The target is the intracellular proteinase inhibitor BsuPI domain-containing protein from Paenibacillus, and the binder is a 65-residue miniprotein.

Target sequence: MMTELGSGVRNYPFDLTVFVKNDASNTSSEAFQPYGKNVGIQFTIRNVSEEALTLQPTTSFTIDISRRNTIDGSLTLVWSGQIDSLEAKFASGEVHSLDFLWDQKDSAGKQVPFGEYSVEIKLPMSISYTKDGEKGTLQREDAESAMLTSFPLRISAQ
Starting binder, the first incumbent: GIYDAKILKIKKLAKNYYEIEVLFEGEKRTGYLFRMPDGQNIVLLPKSPNTFRAYVYEGDIEPLL

Predicted structure:
């Protein structure tokens, strides 16, 4: 058995994932988040090459949480935050993870209503790295949002 | 959602990172598995050329290692 709690994107030499965790960690057939409880969000970046990588410089991530309009599917931003710092060095296959908690409050400090939401992780427009002595760059326009990954969540009573 | 899944084969690519064959809802599919620092087993199954769905796998993988 396995439970879909996240999404990922590959932009070689990296795999990026986002997971949305609930309090029960193993719960329903859908990724429900109990109303009024913290939402655990985990972001990972993994070097999937056979070579060590060094990032230049320290990377900052933006986390956007939006509410989905169930009629037209549009997204409206309700909360945005930043997580600073990634370790710069990645051995082959090494994963680094960042964890944060969202308290289900919008930018005005109000509890968001029941409904569907989307968590989006954004990296800087470009990330420079060194691989085996050679420089490389990841850019959004090259990878068409490859530096972005998102996952839906639902806030409900159960 | 929760899905029927059984990892059939596993090939180490790097520390805590594997290529897998999984029986997923009755179909064989190729994907990846990696171990998180907290010990969870994460399965990535292709959704499009560069995107994945990511799952927490509940089965024991030690016999396959």

Nothing here is measured: the structures are computed models, and each change in binding reflects how a structure prediction model rates that variant's interface.

Trial 1. Binder residue R53 sits in strand 5 and G59 in the loop after it. What happens with the mutations R53→Y and G59→F?

Result: The variant is predicted to bind worse, so the incumbent stays. R53 packs on target E4 and forms a salt bridge with it; Y53 only grazes E4 and G6. F59 gains packing on target M1, where G59 made slight contact. Losing the charge pairing with E4 probably costs more than the new packing returns.

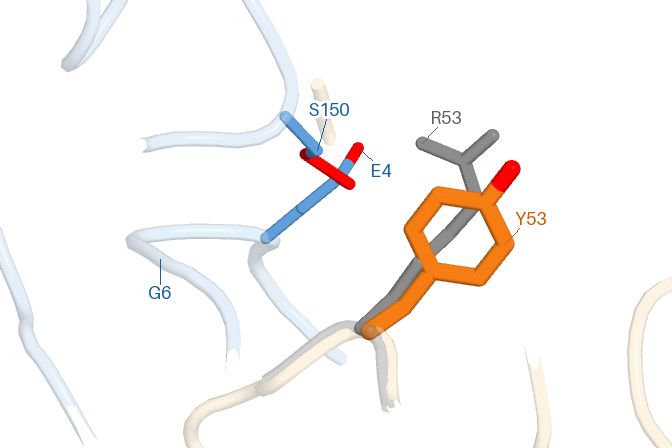
Close-up of R53→Y, with the old side chain in gray, the new one in orange and target residues E4, G6 and S150 in blue. These views use one predicted model apiece and draw its polar contacts as dashes; a bond that most other predictions lack is treated as absent in the text.

Trial 2. Two more strand 5 positions change together: T51→S and V56→A. Does binding shift?

Result: The variant is predicted to bind about equally well, and the incumbent stays. S51 keeps the light contact of T51 with target G8 and V9. A56 keeps the backbone-to-backbone hydrogen bond of V56 with target T3. That bond does not depend on a large side chain, which may be why trimming is tolerated.

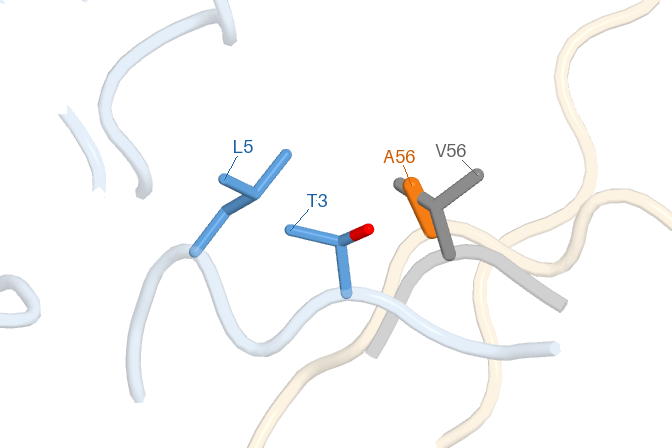
Close-up of V56→A beside target residues T3 and L5.

Trial 3. How does the incumbent respond to L45→Y in strand 4 combined with R53→S in strand 5?

Result: It is predicted to bind worse, and the mutations are dropped. Y45 packs on target M2, which L45 only brushed, but S53 loses the packing and salt bridge of R53 with target E4. Serine is short and uncharged, so it likely cannot replace arginine here. The pair was tested together, so the blame cannot be assigned with certainty.

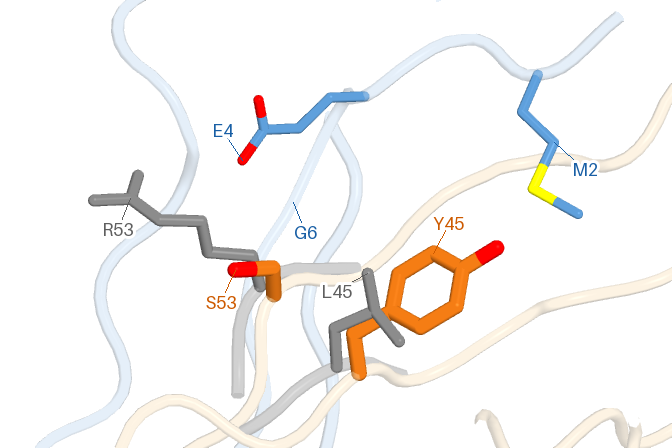
Close-up of R53→S and L45→Y with target residues M2, E4 and G6.

Trial 4. Suppose F34 in strand 3 becomes the larger W, and R53 becomes F. Better or worse?

Result: Worse, by prediction; the incumbent stands. W34 packs on target D15, T17, T44, R46 and V95, whereas F34 reaches only T17 and R46. F53 packs on target F151 but gives up the salt bridge with E4. As in Trials 1 and 3, the missing positive charge at 53 is a plausible cause, though W34 cannot be cleared.

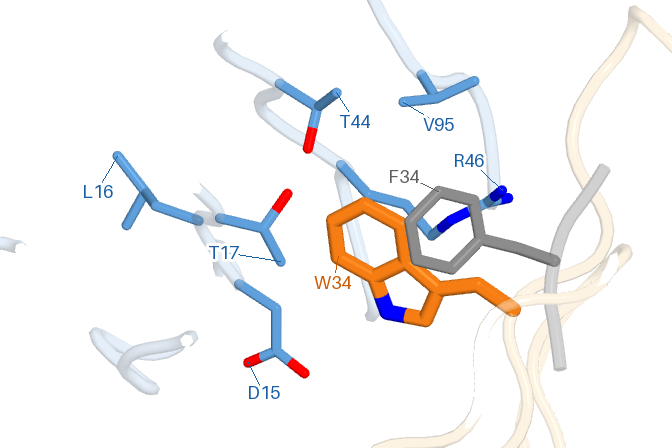
Close-up of F34→W among target residues D15, L16, T17, T44, R46 and V95.

Trial 5. Now F34→Y is paired with T51→A. What does the added hydroxyl at 34 do, alongside a smaller residue at 51?

Result: The variant is predicted to bind about as well as the incumbent, which is kept. Y34 still packs on target T17 and R46 and adds hydrogen bonds to T17 and T44. A51 keeps the light contact with G8 and V9. Elsewhere, binder G1 loses its backbone bond with target S29. The contacts do not settle why the added bonds bring no gain.

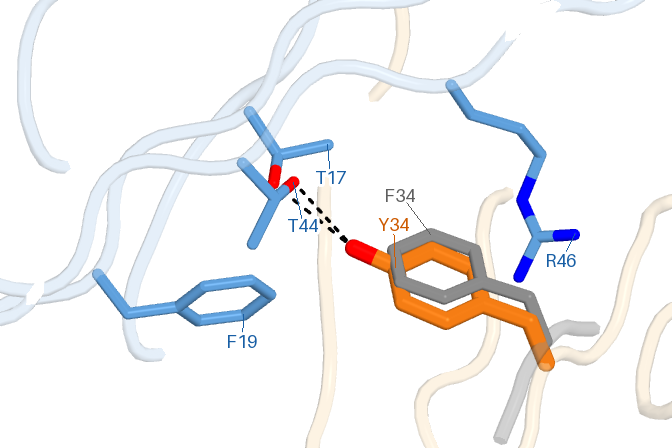
Close-up of F34→Y with target residues T17, F19, T44 and R46.

Trial 6. M36 in strand 3 and V43 in strand 4 are mutated: M36→H and V43→W. Can the interface accommodate both?

Result: The variant is predicted to bind much worse, and the incumbent stays. M36 packs on target T44 and V43 on target M2, but the variant's model has no dependable placement, so its contacts cannot be compared. Tryptophan is far bulkier than valine and may not fit at 43, though H36 could also contribute.

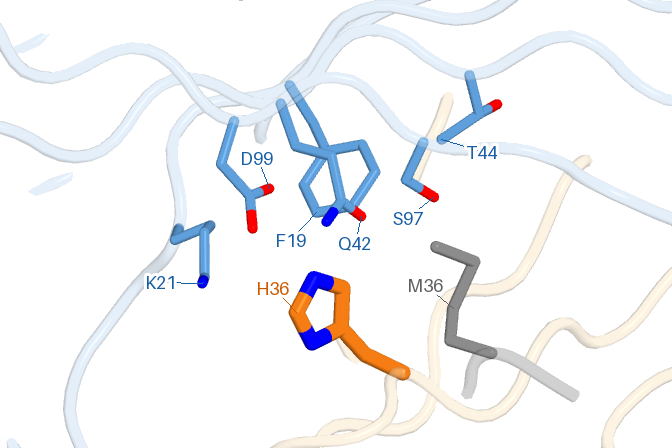
Close-up of M36→H with target residues F19, K21, Q42, T44, S97 and D99.

Trial 7. Two tyrosines are exchanged for charged residues, Y17→K in strand 2 and Y57→E in strand 5. What follows?

Result: Predicted binding is much worse, and neither mutation is carried forward. Y17 hydrogen-bonds to target R10 and packs on R46 and V48; Y57 packs on target M2. No reliable pose replaces these contacts. K17 would put a positive charge near two target arginines, a likely source of repulsion, but E57 was not tested separately.

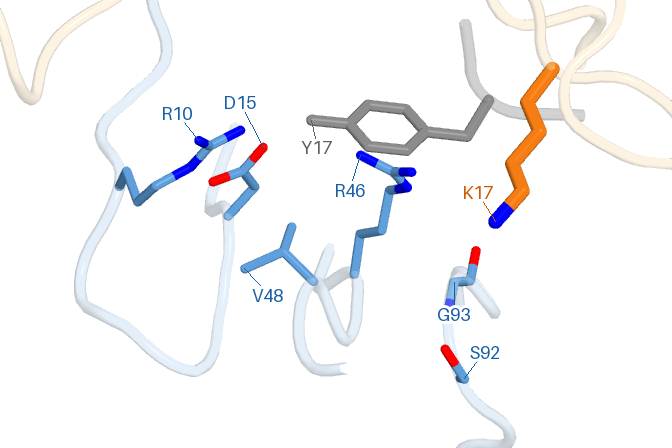
Close-up of Y17→K with target residues R10, D15, R46, V48, S92 and G93.

Trial 8. What if A5 in strand 1 becomes L while Y55 in strand 5 becomes K?

Result: The variant is predicted to bind much worse, leaving the incumbent in place. A5 packs on target M2 and shares a backbone bond with M1, while Y55 packs on M2, T3 and E4. The variant's binding position is too uncertain to read. Lysine has no aromatic ring to replace the one at 55, which may matter, but L5 is an equal suspect.

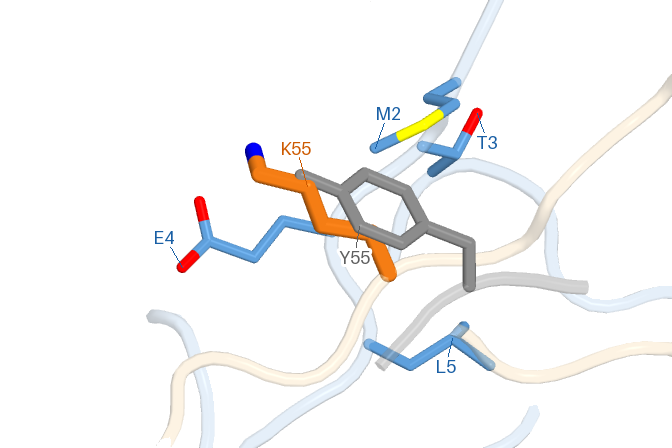
Close-up of Y55→K with target residues M2, T3, E4 and L5.

Trial 9. A54 in strand 5 becomes L, and E58 in the following loop becomes D. Does the balance move?

Result: Hardly: the variant is predicted to bind about equally well, and the incumbent remains. L54 keeps the backbone bonds with target L5 and G6 but packs on T17 in place of F19. D58 adds packing on M1 and a hydrogen bond to its backbone. Packing by M36 on T44 and by I42 on F19 disappears, so gains and losses may roughly cancel.

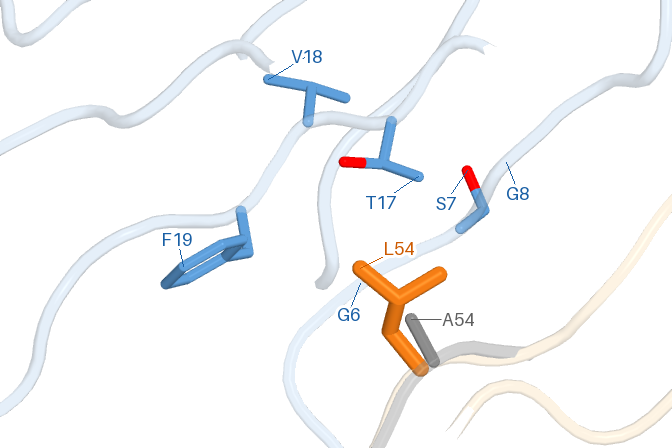
Close-up of A54→L with target residues G6, S7, G8, T17, V18 and F19.

Trial 10. Both T51→V and G59→I add a branched, greasy side chain. How does the pair do?

Result: It is predicted to bind worse, and the incumbent is retained. V51 keeps a light touch on target G8 but loses the one on V9; I59 meets M1 as lightly as G59 did. Binder I2 even gains packing on M1, and the backbone of R35 bonds to R46. These contacts do not explain the drop.

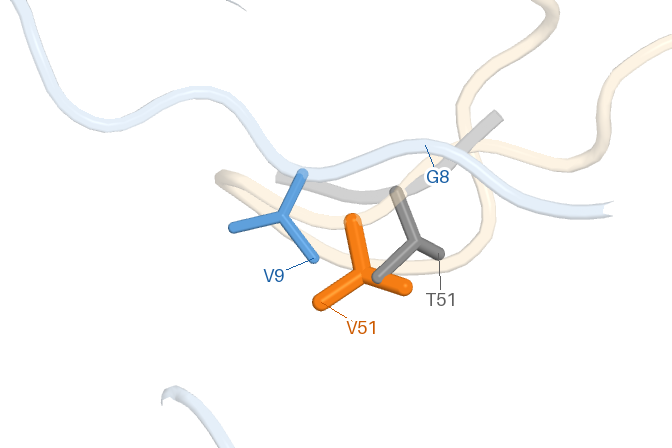
Close-up of T51→V beside target residues G8 and V9.

Trial 11. A5 and A54 are mutated together, A5→I and A54→R. Will the larger side chains be accepted?

Result: No; the variant is predicted to bind much worse, and the incumbent stays. A54 packs closely on target G6, S7 and F19, and A5 on M2, but the variant yields no trustworthy arrangement. A long, charged arginine probably suits the small space at 54 badly, though I5 may share the fault.

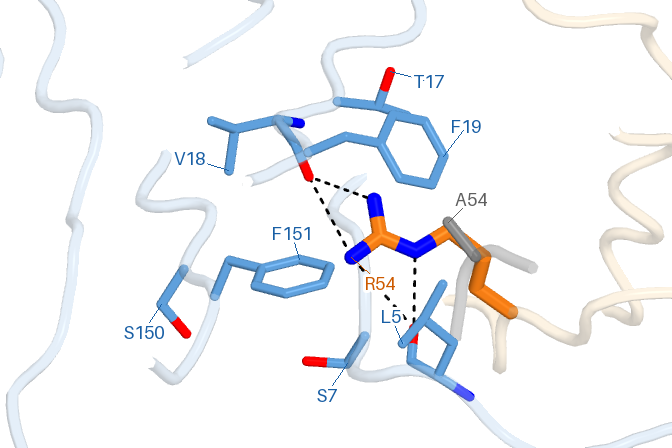
Close-up of A54→R with target residues L5, S7, T17, V18, F19, S150 and F151.

Trial 12. Near the start of the binder, I2 becomes T; in strand 5, V56 becomes R. What is the effect?

Result: The variant is predicted to bind better and becomes the incumbent, carrying T2 and R56 forward. R56 keeps the backbone bond with target T3 and adds packing on L5. T2 packs on M1 but gives up I2's contacts with T3, T27, S28 and S29. Several contacts elsewhere also vanish, so the tally does not fully explain the gain, and neither mutation can claim it alone.

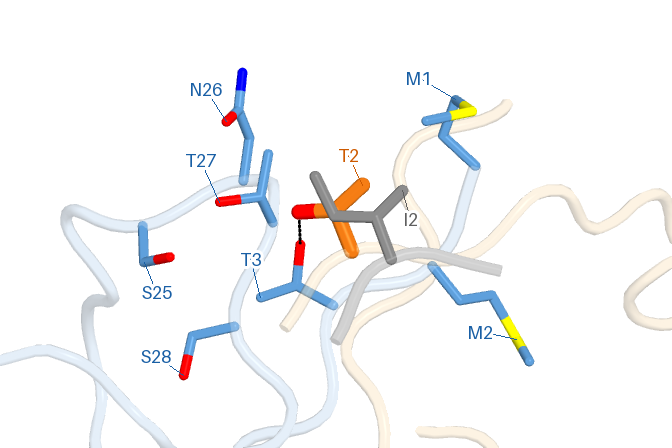
Close-up of I2→T with target residues M1, M2, T3, S25, N26, T27 and S28.

Trial 13. On the new incumbent, L45→Y returns, this time with F52→E in strand 5. What now?

Result: The variant is predicted to bind much worse and is set aside. F52 packs on target G8, V9 and R10 and shares a backbone bond with G8; the variant has no clear pose. Swapping a large aromatic ring for a charged side chain likely forfeits that packing. Y45 was also present in a weaker variant in Trial 3, so its part remains open.

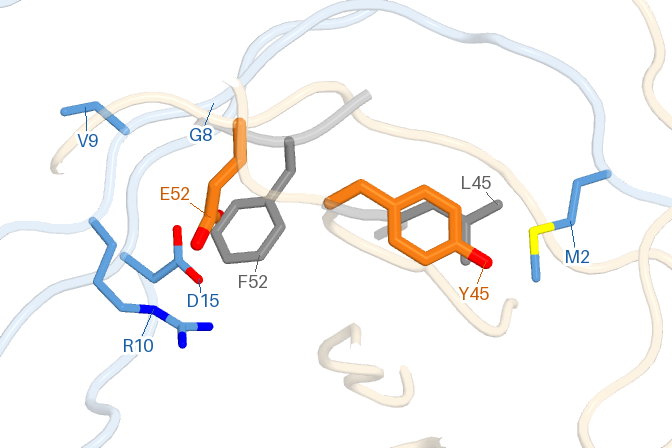
Close-up of F52→E and L45→Y with target residues M2, G8, V9, R10 and D15.

Trial 14. N50 lies in the loop before strand 5. How do N50→Q and R56→Y together affect the incumbent?

Result: Predicted binding is much worse, so R56 and N50 stay. Yet Q50 keeps the backbone bond with target R10, and Y56 keeps both the bond with T3 and the packing on L5, adding a hydrogen bond to Q42. The contacts give no explanation for so large a fall.

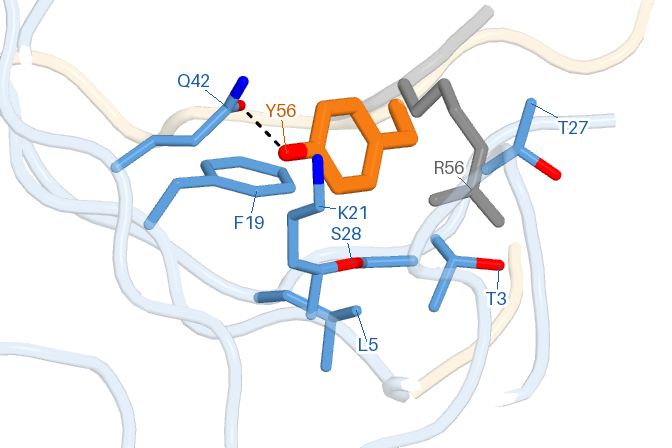
Close-up of R56→Y with target residues T3, L5, F19, K21, T27, S28 and Q42.

Trial 15. Consider T2→N in the opening loop with L45→P in strand 4. Does the binder hold its position?

Result: It does not appear to: the variant is predicted to bind much worse, with no settled pose, and the incumbent stays. T2 packs on target M1, and L45 lies lightly against M2. Proline fits poorly within strands, so P45 is a reasonable suspect, but N2 cannot be ruled out.

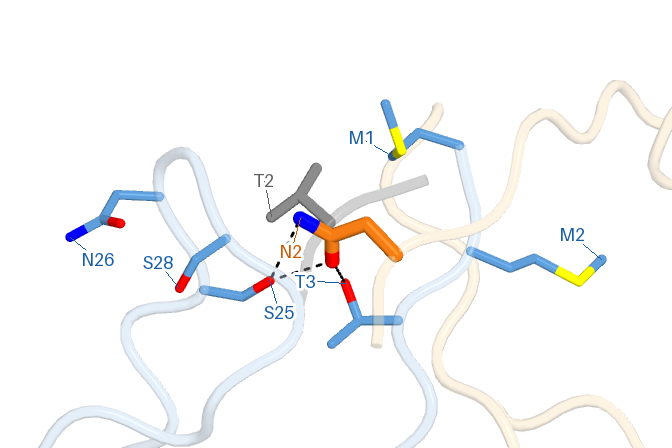
Close-up of T2→N with target residues M1, M2, T3, S25, N26 and S28.

Trial 16. I42→V in strand 4 and Y57→M in strand 5 are both swaps between greasy or partly greasy residues. Is either change felt?

Result: The pair is predicted to bind worse, and the incumbent is kept. V42 still packs on target F19, and M57 still packs on M2. Binder D38 even gains a salt bridge with target K21. The listed contacts therefore do not account for the loss; the missing aromatic ring at 57 is one possibility.

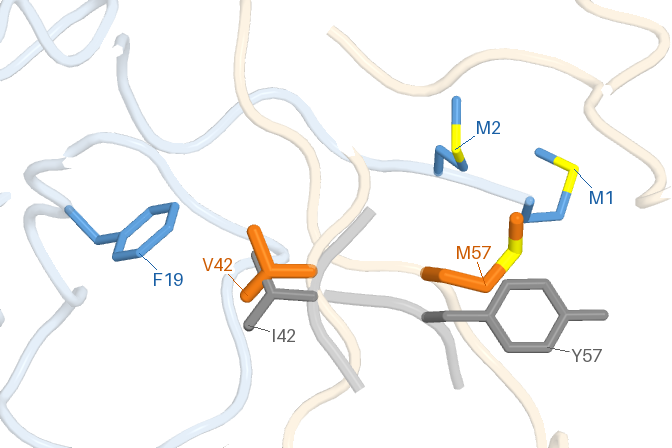
Close-up of Y57→M and I42→V with target residues M1, M2 and F19.

Trial 17. What do M36→Y in strand 3 and L44→K in strand 4 do?

Result: The variant is predicted to bind better, so Y36 and K44 join the incumbent. K44 still packs on target T17, and now also hydrogen-bonds to it, forms a salt bridge with D15 and bonds to the backbone of L16. Y36 packs on F19 and T44 and hydrogen-bonds to T44, where M36 packed on T44 and V95. Pairing lysine's positive charge with D15 probably helps, but the mutations were not separated.

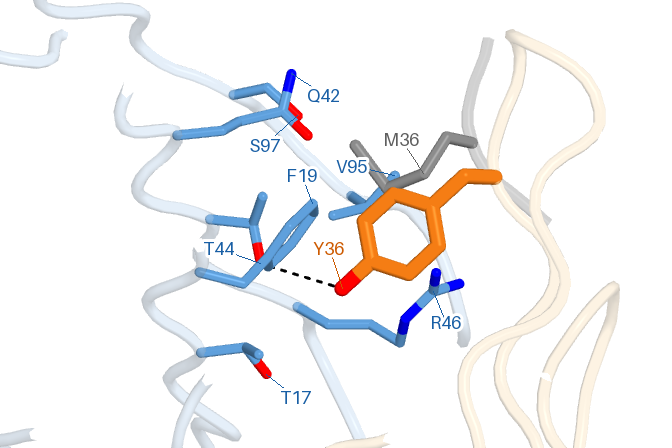
Close-up of M36→Y with target residues T17, F19, Q42, T44, R46, V95 and S97.

Trial 18. K15, in the loop after strand 1, becomes N, and Y55 becomes T. What is the consequence?

Result: The variant is predicted to bind much worse, and both mutations are dropped. N15 keeps the faint contacts of K15 with target R46, S92 and G93, and T55 still packs on M2, T3 and E4. Elsewhere, T2 loses a hydrogen bond to T3, and L45 its packing on M2. Threonine is smaller than tyrosine and has no ring, which may weaken the packing at 55.

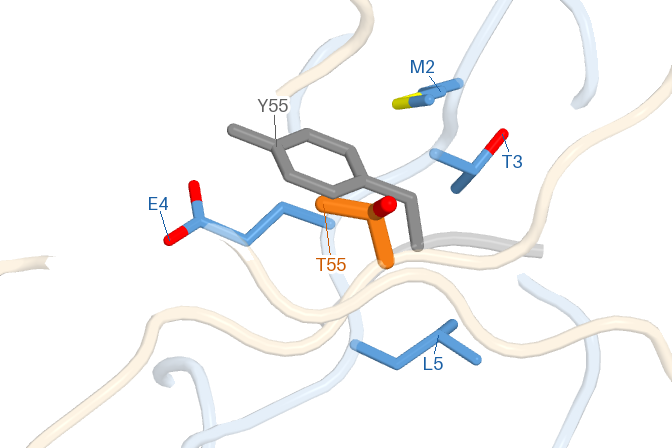
Close-up of Y55→T with target residues M2, T3, E4 and L5.

Trial 19. Finally, A14→V in strand 1 is combined with Y55→F. How does this compare?

Result: The variant is predicted to bind better and becomes the incumbent. V14 packs on target V48 and E50, where A14 only skimmed S92 and G93. F55 retains the packing of Y55 on M2, T3 and E4, so the hydroxyl seems dispensable there. The larger greasy surface at 14 may help, though the two effects remain entangled.

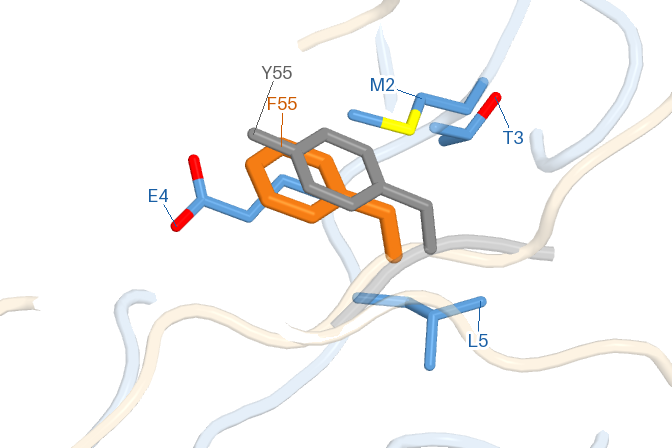
Close-up of Y55→F with target residues M2, T3, E4 and L5.

The overall best is this last incumbent, predicted to bind much better than the start. It carries I2→T, A14→V, M36→Y, L44→K, Y55→F and V56→R.

Final binder: GTYDAKILKIKKLVKNYYEIEVLFEGEKRTGYLFRYPDGQNIVKLPKSPNTFRAFRYEGDIEPLL

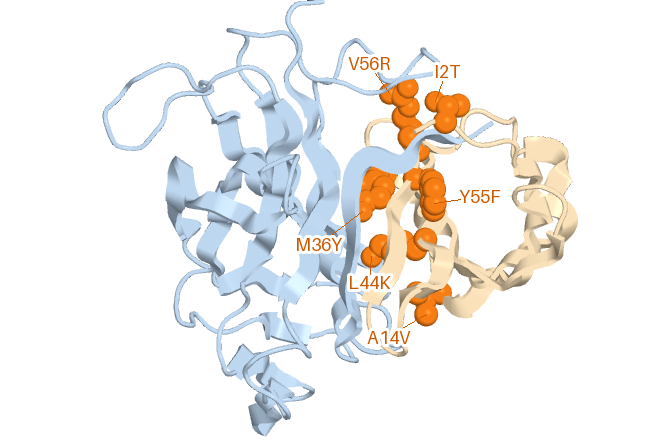
The whole final complex, with the target in pale blue, the binder in pale orange and the side chains that differ from the start as orange spheres.

What does this target want from a binder? The predictions favor a strand 5 that runs along target residues M1 to R10, with backbone bonds from binder positions 50, 52, 54, 56 and 58. Within it, position 53 favors arginine, facing E4: Y, S and F all came out worse, always with a partner mutation. Position 55 favors an aromatic ring on M2, T3 and E4, since F is accepted while K and T accompany large losses. Aromatic residues also look sound at 52 and 57. Position 54 tolerates A or L, but R appears in a failed pair. At 56, V and A score alike, R appears in an improved pair and Y in a much worse one, for reasons the contacts leave unclear.

Beyond that strand, the predictions favor lysine at 44, near D15, and tyrosine at 36, against F19 and T44, although these arrived together. Valine at 14 offers packing on V48 and E50. An aromatic residue suits 34, where Y matched F. Tyrosine at 17 is worth keeping beside R10, where lysine risks repulsion. Small alanine at 5 is the safer choice, as both L and I appear in failed pairs. The main things to avoid are losing the charge at 53, placing charge where aromatic rings pack, and putting proline in strand 4. Because every trial changed two positions, each of these preferences is best treated as a lead for single-mutation tests.